# Recognition of AP-4-A phosphorylase by a nanobody

The target was AP-4-A phosphorylase from Candidatus Cloacimonadota, or possibly one domain of it. Its site combined a helical face bearing leucines and glutamates with neighbouring strands and loops.

Target sequence: MKCIFCYISAEKYLAENQYFFVIQDIHPITKGHSLIISKRHTTDFFSLQPEEMIALLDISKIMRNLLDEELHPEAYNLLMNCGSAAHQSIFHFHLHFIPRYHKDGLSLRAINAKLRSISF

Starting nanobody (VHH): QVQLVESGGGLVQPGGSLRLSCAASGFTFSTAAMTWVRQAPGKGPEWIAVIWGSGSINRTDSTKGRFTISRDNAKNTLYLQMTSLKPEDTALYYCAKKGVTGRGGGYDYRGPGTQVTVSS

Computed backbone of the complex, before any changes:
Amino acid sequence: MKCIFCYISAEKYLAENQYFFVIQDIHPITKGHSLIISKRHTTDFFSLQPEEMIALLDISKIMRNLLDEELHPEAYNLLMNCGSAAHQSIFHFHLHFIPRYHKDGLSLRAINAKLRSISF
Amino acid sequence: QVQLVESGGGLVQPGGSLRLSCAASGFTFSTAAMTWVRQAPGKGPEWIAVIWGSGSINRTDSTKGRFTISRDNAKNTLYLQMTSLKPEDTALYYCAKKGVTGRGGGYDYRGPGTQVTVSS
């Protein structure tokens, strides 16, 4: 099966480290909405190894710094779906890194609806 | 207030070497993805290499490994070591910082450049 996250060109990376890379989401919910994606084809958060967990924290801090400096968000939602019952649609670890801005008007319900790209 | 200032260019004979420098200020250098880009007369910009905050590197095949990107985070300085220079390497060389929106092809913020001329 062809996984769309396994074949992303490094040219598209916003940041990377040993175990992860970051790209812009193709349908950004807010300005700067990014995806932190594992380099290893693995399913979700619970399938990460300990050294990957350290690298995930490290690249998350890098992304927060980059977004803070350029876009000045006030906050972040970090979201991931683990399992089909939680509406995981791509079974390759990815974490939605969603910057939030003063009075941007988005509830968590609205964010979840937009992440699906299609309403149920 | 991203500022990038390149230096180290000049006239060099074929087969020679040069080390370009890029002094950076106005952002957290150690976490930023930094790139070198060149533009020859009458041509569009050509991406050469990127170094991420992690220290990982990706480079264009067109230089065949003759160019090495590096960074010194203590000095906020980006480097390009060029060896085995050829007349076709003649170009304006500039450093760039990648933005967080993925626009601009990896050189959203750039300096004025330093001229490299390879001629007998």

Numbering runs sequentially along each chain and follows no antibody scheme. Nothing was measured experimentally; all structures and binding effects were computational predictions.

At the start, the binder's CDR1 loop met target I62 and E69, and CDR2 covered target Y13, A15 and E16. In CDR3, V100 rested against target L66, L67 and L71, while binder K97 and Y109 engaged target E70. Each mutant was compared with the running best, initially this starting design.

## 1. K98V/G99K

K98V/G99K was predicted to leave the binder holding the target less tightly, and was dropped. Binder K98 had hydrogen-bonded to the backbone of target E11 and Y13, while G99 had only grazed the target. The mutant could not be placed reliably, so the lost amine and crowding at the former glycine both remained possible causes.

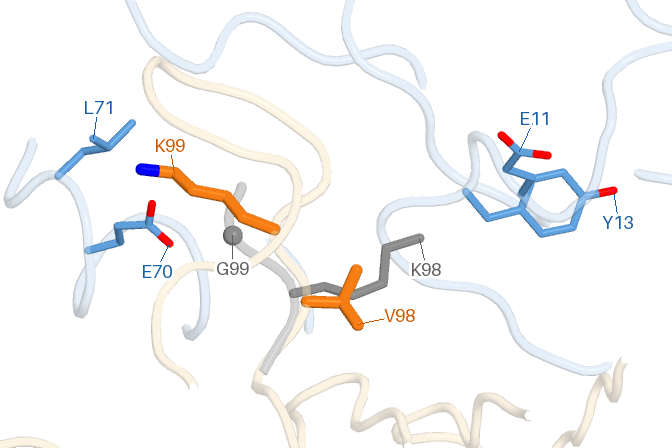
K98V/G99K laid onto the earlier pose, with old side chains gray, new ones orange and target E11, Y13, E70 and L71 blue. Only one of the repeated predictions is pictured each time, with dashes for its possible hydrogen bonds; the text follows the consensus of the predictions, so the two can differ.

## 2. W52F

W52F made the binder bind better in the prediction, and this mutant became the running best. Like tryptophan, phenylalanine lay against target Y13, A15 and E16. Elsewhere, binder S56, K98 and T101 gained packing against target E16, L14 and K31, respectively. The smaller ring may have let CDR2 and CDR3 settle closer.

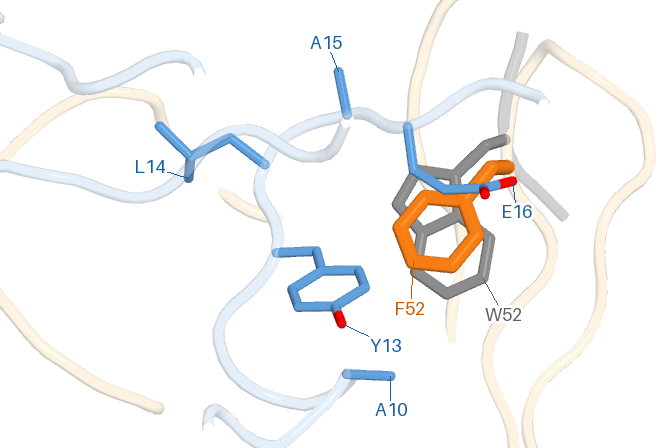
W52F beside target A10, Y13, L14, A15 and E16.

## 3. F27N/K97A

With F27N/K97A, recognition was expected to deteriorate, and the pair was not kept. Either residue at CDR1 position 27 merely brushed target E69, but neighbouring T28 lost its hydrogen bonds to that glutamate. Alanine also removed the salt bridge from binder K97 to target E70. Either loss could have outweighed the contacts gained elsewhere.

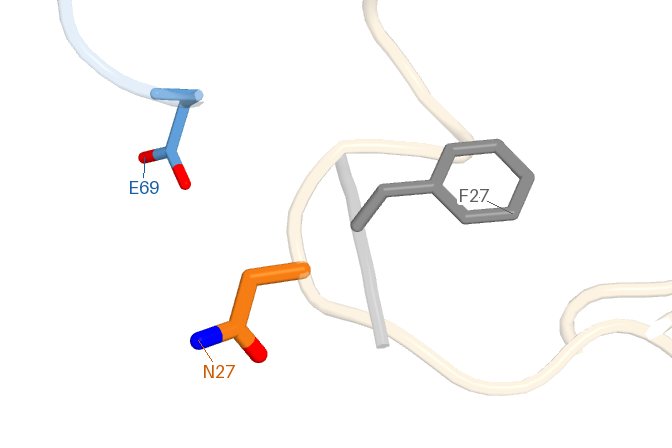
F27N beside target E69.

## 4. K97D

K97D left the binder with a far weaker predicted hold and was rejected. It replaced the lysine that had paired with target E70 by a short, negatively charged side chain. No dependable pose emerged, but repulsion in place of attraction was a plausible cause, consistent with the setback for the mutant containing K97A.

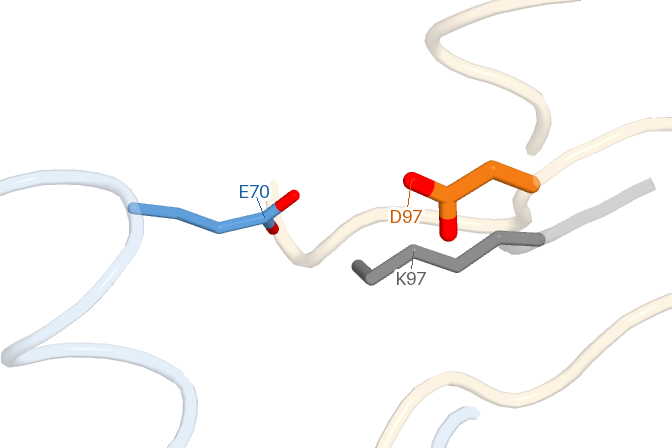
K97D beside target E70.

## 5. R103S

R103S made no appreciable difference to computed binding, so the running best stood. Neither arginine nor serine at this CDR3 position kept a steady contact with the target, which probably explained why this positive charge was dispensable.

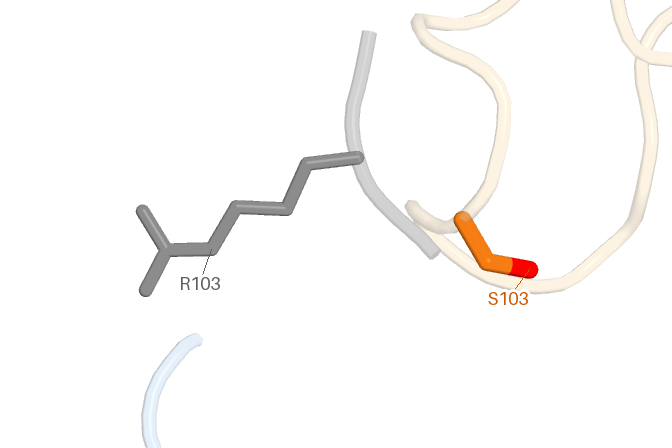
R103S with the old binder laid onto the new pose and no target residue near enough to draw.

## 6. S56Y

With S56Y, recognition was expected to continue much as before, and serine was retained. Tyrosine exchanged a hydrogen bond to target E16 for broader packing across E16, N17 and Q18. Binder N58 picked up a hydrogen bond to target E16, while binder Y109 lost one to target E70. Gains and losses apparently balanced.

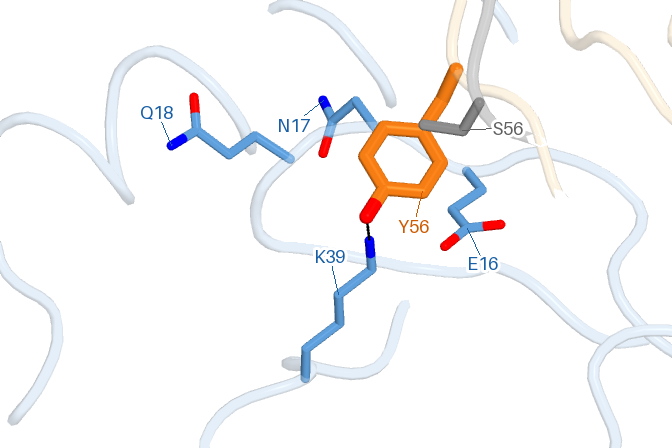
S56Y beside target E16, N17, Q18 and K39.

## 7. F52I/Y109E

F52I/Y109E was predicted to loosen binding and was set aside. Isoleucine still touched target A15 and E16 but no longer reached Y13. Glutamate forfeited the hydrogen bond from binder Y109 to target E70 and may have been repelled by it. Backbone hydrogen bonds from binder T28 and V100 also disappeared. Neither mutation could be blamed alone.

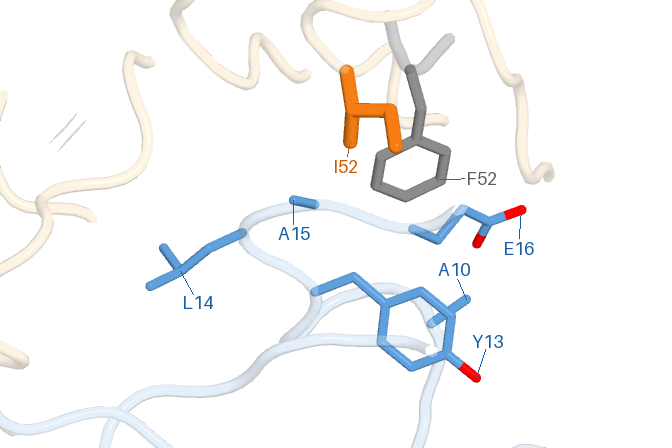
F52I beside target A10, Y13, L14, A15 and E16.

## 8. S56R/T101N

S56R/T101N made for better modelled binding, and both mutations joined W52F in the running best. In CDR2, arginine replaced a hydrogen bond to target E16 with a salt bridge, despite approaching the positive target K39. In CDR3, asparagine kept contact with target L71, gave up packing against K31 and made a backbone hydrogen bond to Q24. Charge pairing may have helped, but the two contributions were not separated.

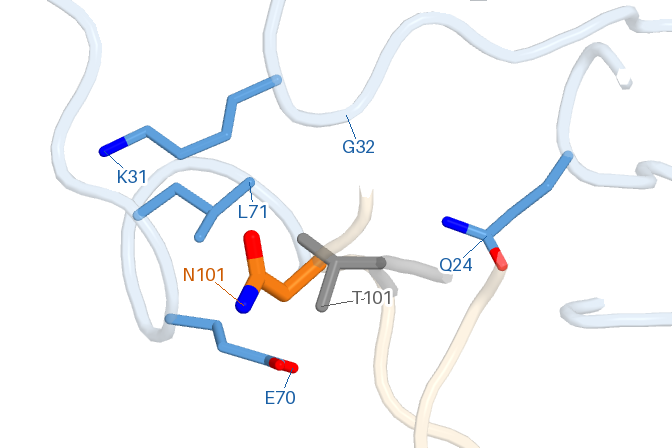
T101N beside target Q24, K31, G32, E70 and L71.

## 9. G106P

With G106P, predicted recognition remained about the same, and glycine stayed. Proline, which lacks a backbone NH, traded the glycine's hydrogen bond to target Q24 for contact with E11. Binder N101 also lost its bond to Q24, while binder K98 gained packing against target Y13, perhaps in compensation.

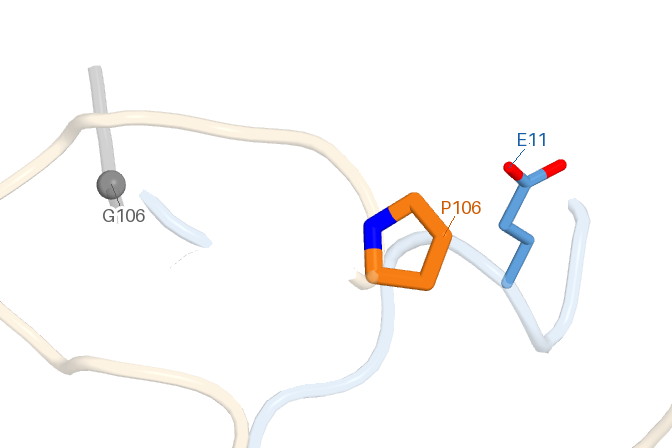
G106P beside target E11, with the old binder laid onto the new pose.

## 10. A33F/N101I

A33F/N101I left the binder binding far less tightly in the computation and was discarded. Binder A33, in CDR1, had scarcely reached the target; phenylalanine pressed against target Y13, L14 and A15. Isoleucine touched target K31 and L71 without the backbone bond to Q24. Binder W47, F52 and R56 all lost packing, suggesting that the added ring displaced its neighbours, although neither mutation was tested alone.

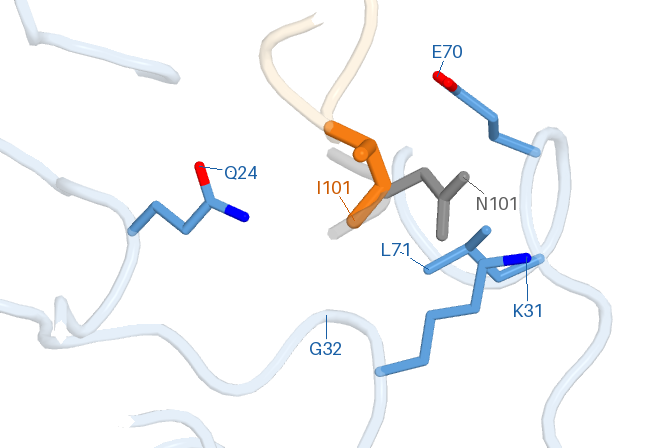
N101I beside target Q24, K31, G32, E70 and L71.

## 11. N101Y

N101Y made the binder bind much the same in the model and was not adopted. Tyrosine lay against target K31 and L71, and the backbone hydrogen bond to target Q24 passed to binder G102. This tolerance of bulk pointed indirectly to A33F as the larger problem in the preceding mutant.

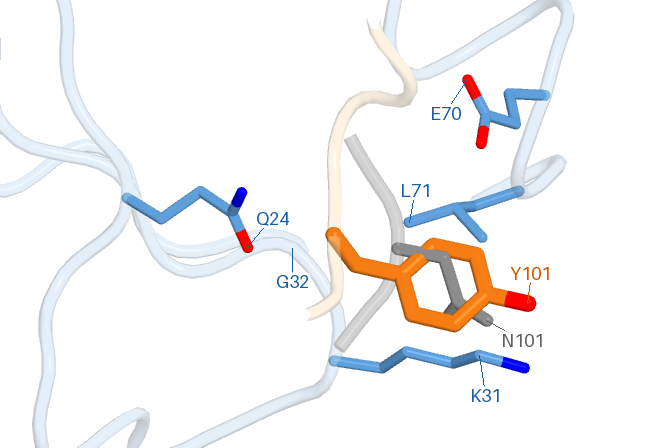
N101Y beside target Q24, K31, G32, E70 and L71.

## 12. F52H/R56S

With F52H/R56S, recognition was predicted to decline, so the running best was unchanged. Histidine preserved the ring contacts and added a hydrogen bond to target E16, whereas the return to serine removed the salt bridge to that residue. The lost charge, the more polar ring or both may have been responsible.

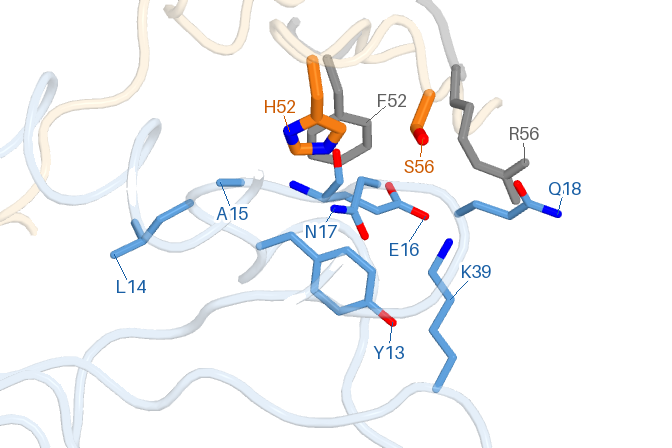
F52H/R56S beside target Y13 through Q18 and K39.

## 13. F52Y/N58D

F52Y/N58D was expected to weaken the binder's hold and was not carried forward. Tyrosine hydrogen-bonded to the backbone of target A10 but lost contact with A15. Aspartate touched A10 as asparagine had, and binder N101 lost its bond to target Q24. A shifted ring or extra negative charge near an acidic surface could have explained the result.

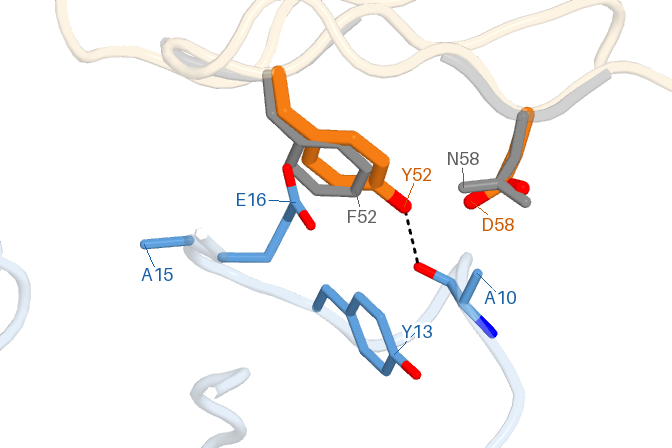
F52Y/N58D beside target A10, Y13, A15 and E16.

## 14. F27L

F27L made computed binding neither clearly better nor worse, and phenylalanine remained. Both side chains only skimmed target E69, consistent with a peripheral role. Some CDR3 contacts rearranged around target Q24, K31 and G32 without evident benefit.

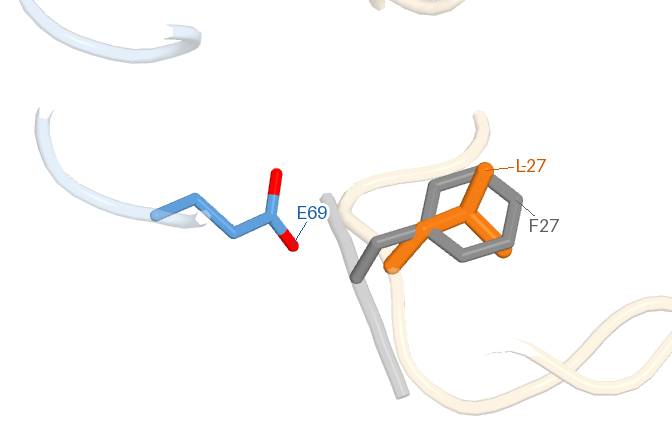
F27L beside target E69.

## 15. T31N

With T31N, recognition was predicted to improve, and the mutation entered the running best. Threonine had made only glancing contact with target L66. Asparagine nestled against I62 and L66 and hydrogen-bonded to target N65. Its amide, reaching farther than threonine's hydroxyl, probably anchored CDR1 better on the helix.

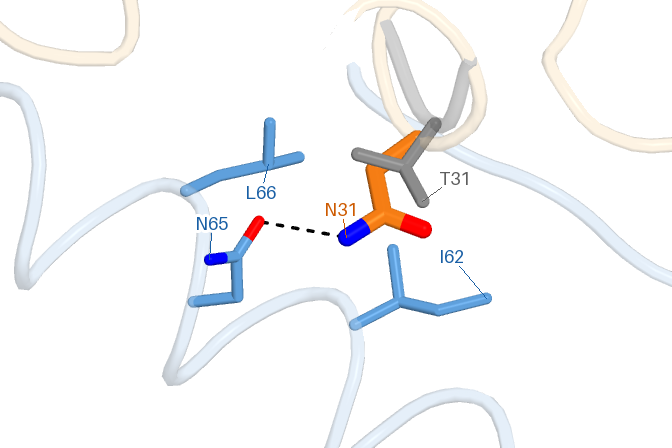
T31N beside target I62, N65 and L66.

## 16. F52M

F52M was modelled as leaving binding about as tight, and phenylalanine was kept. Methionine covered target Y13 and A15 but not E16, while binder T28 gained a hydrogen bond to target N65. A flexible nonpolar side chain apparently could stand in for the aromatic ring.

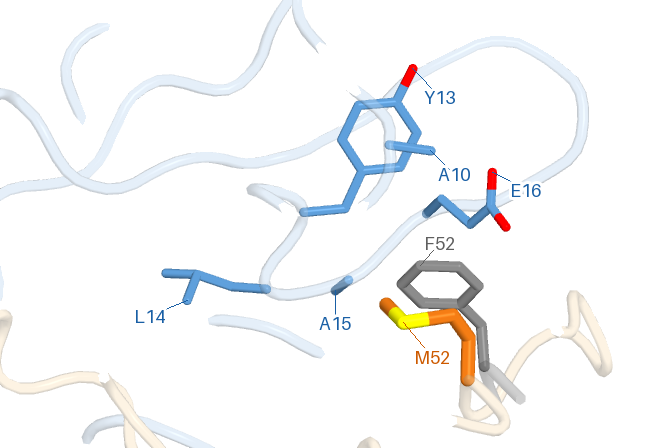
F52M beside target A10, Y13, L14, A15 and E16.

## 17. G102H

G102H made little difference to predicted binding and was left out. Histidine rested against target Q24, which the CDR3 glycine had hardly reached. There seemed to be room for a side chain, but little reward for supplying one.

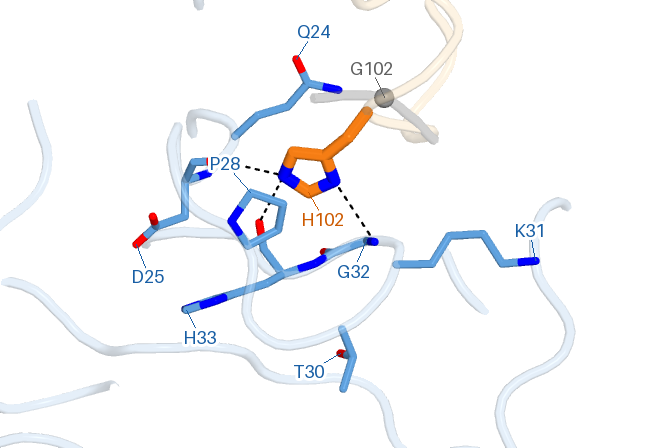
G102H beside target Q24, D25, P28 and T30 through H33.

## The resulting design and the target's preferences

The overall best carried T31N/W52F/S56R/T101N. It was predicted to bind far better than the start, with moderate confidence in its modelled interface.

Final sequence: QVQLVESGGGLVQPGGSLRLSCAASGFTFSNAAMTWVRQAPGKGPEWIAVIFGSGRINRTDSTKGRFTISRDNAKNTLYLQMTSLKPEDTALYYCAKKGVNGRGGGYDYRGPGTQVTVSS

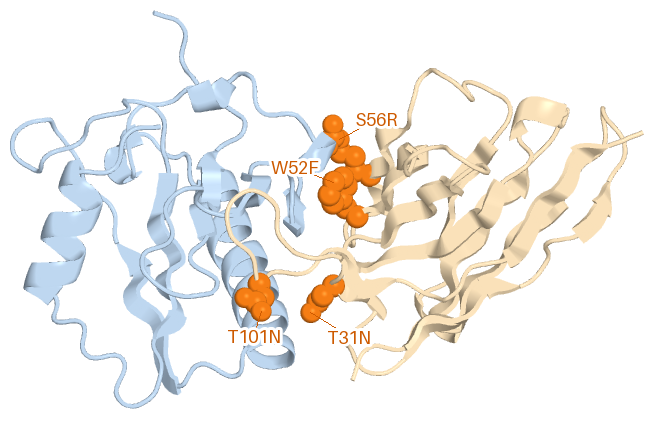
The whole final complex, with the target pale blue, the binder pale orange and side chains differing from the start as orange spheres.

On the helical face, the predictions favored a positive K97 opposite target E70 and an amide at binder position 31 reaching target N65. Binder T28 and Y109 supplied hydrogen bonds to the helix's glutamates, V100 a nonpolar contact with its leucines, and K98 a bond to the backbone of target E11, although none of these was varied alone.

In CDR2, they favored a nonpolar residue smaller than tryptophan at position 52, either phenylalanine or methionine, covering target Y13 and A15. Arginine at 56, beside target E16, was favored in combination with N101, though its salt bridge did not persist in the final model. Binder positions 27, 101, 102, 103 and 106 tolerated the single mutations tried without gain.

The predictions argued most clearly against an acid at binder position 97. Less directly, paired mutations warned against bulk at 33, polar rings at 52, acids at 58 or 109, and replacing K98 and G99 together.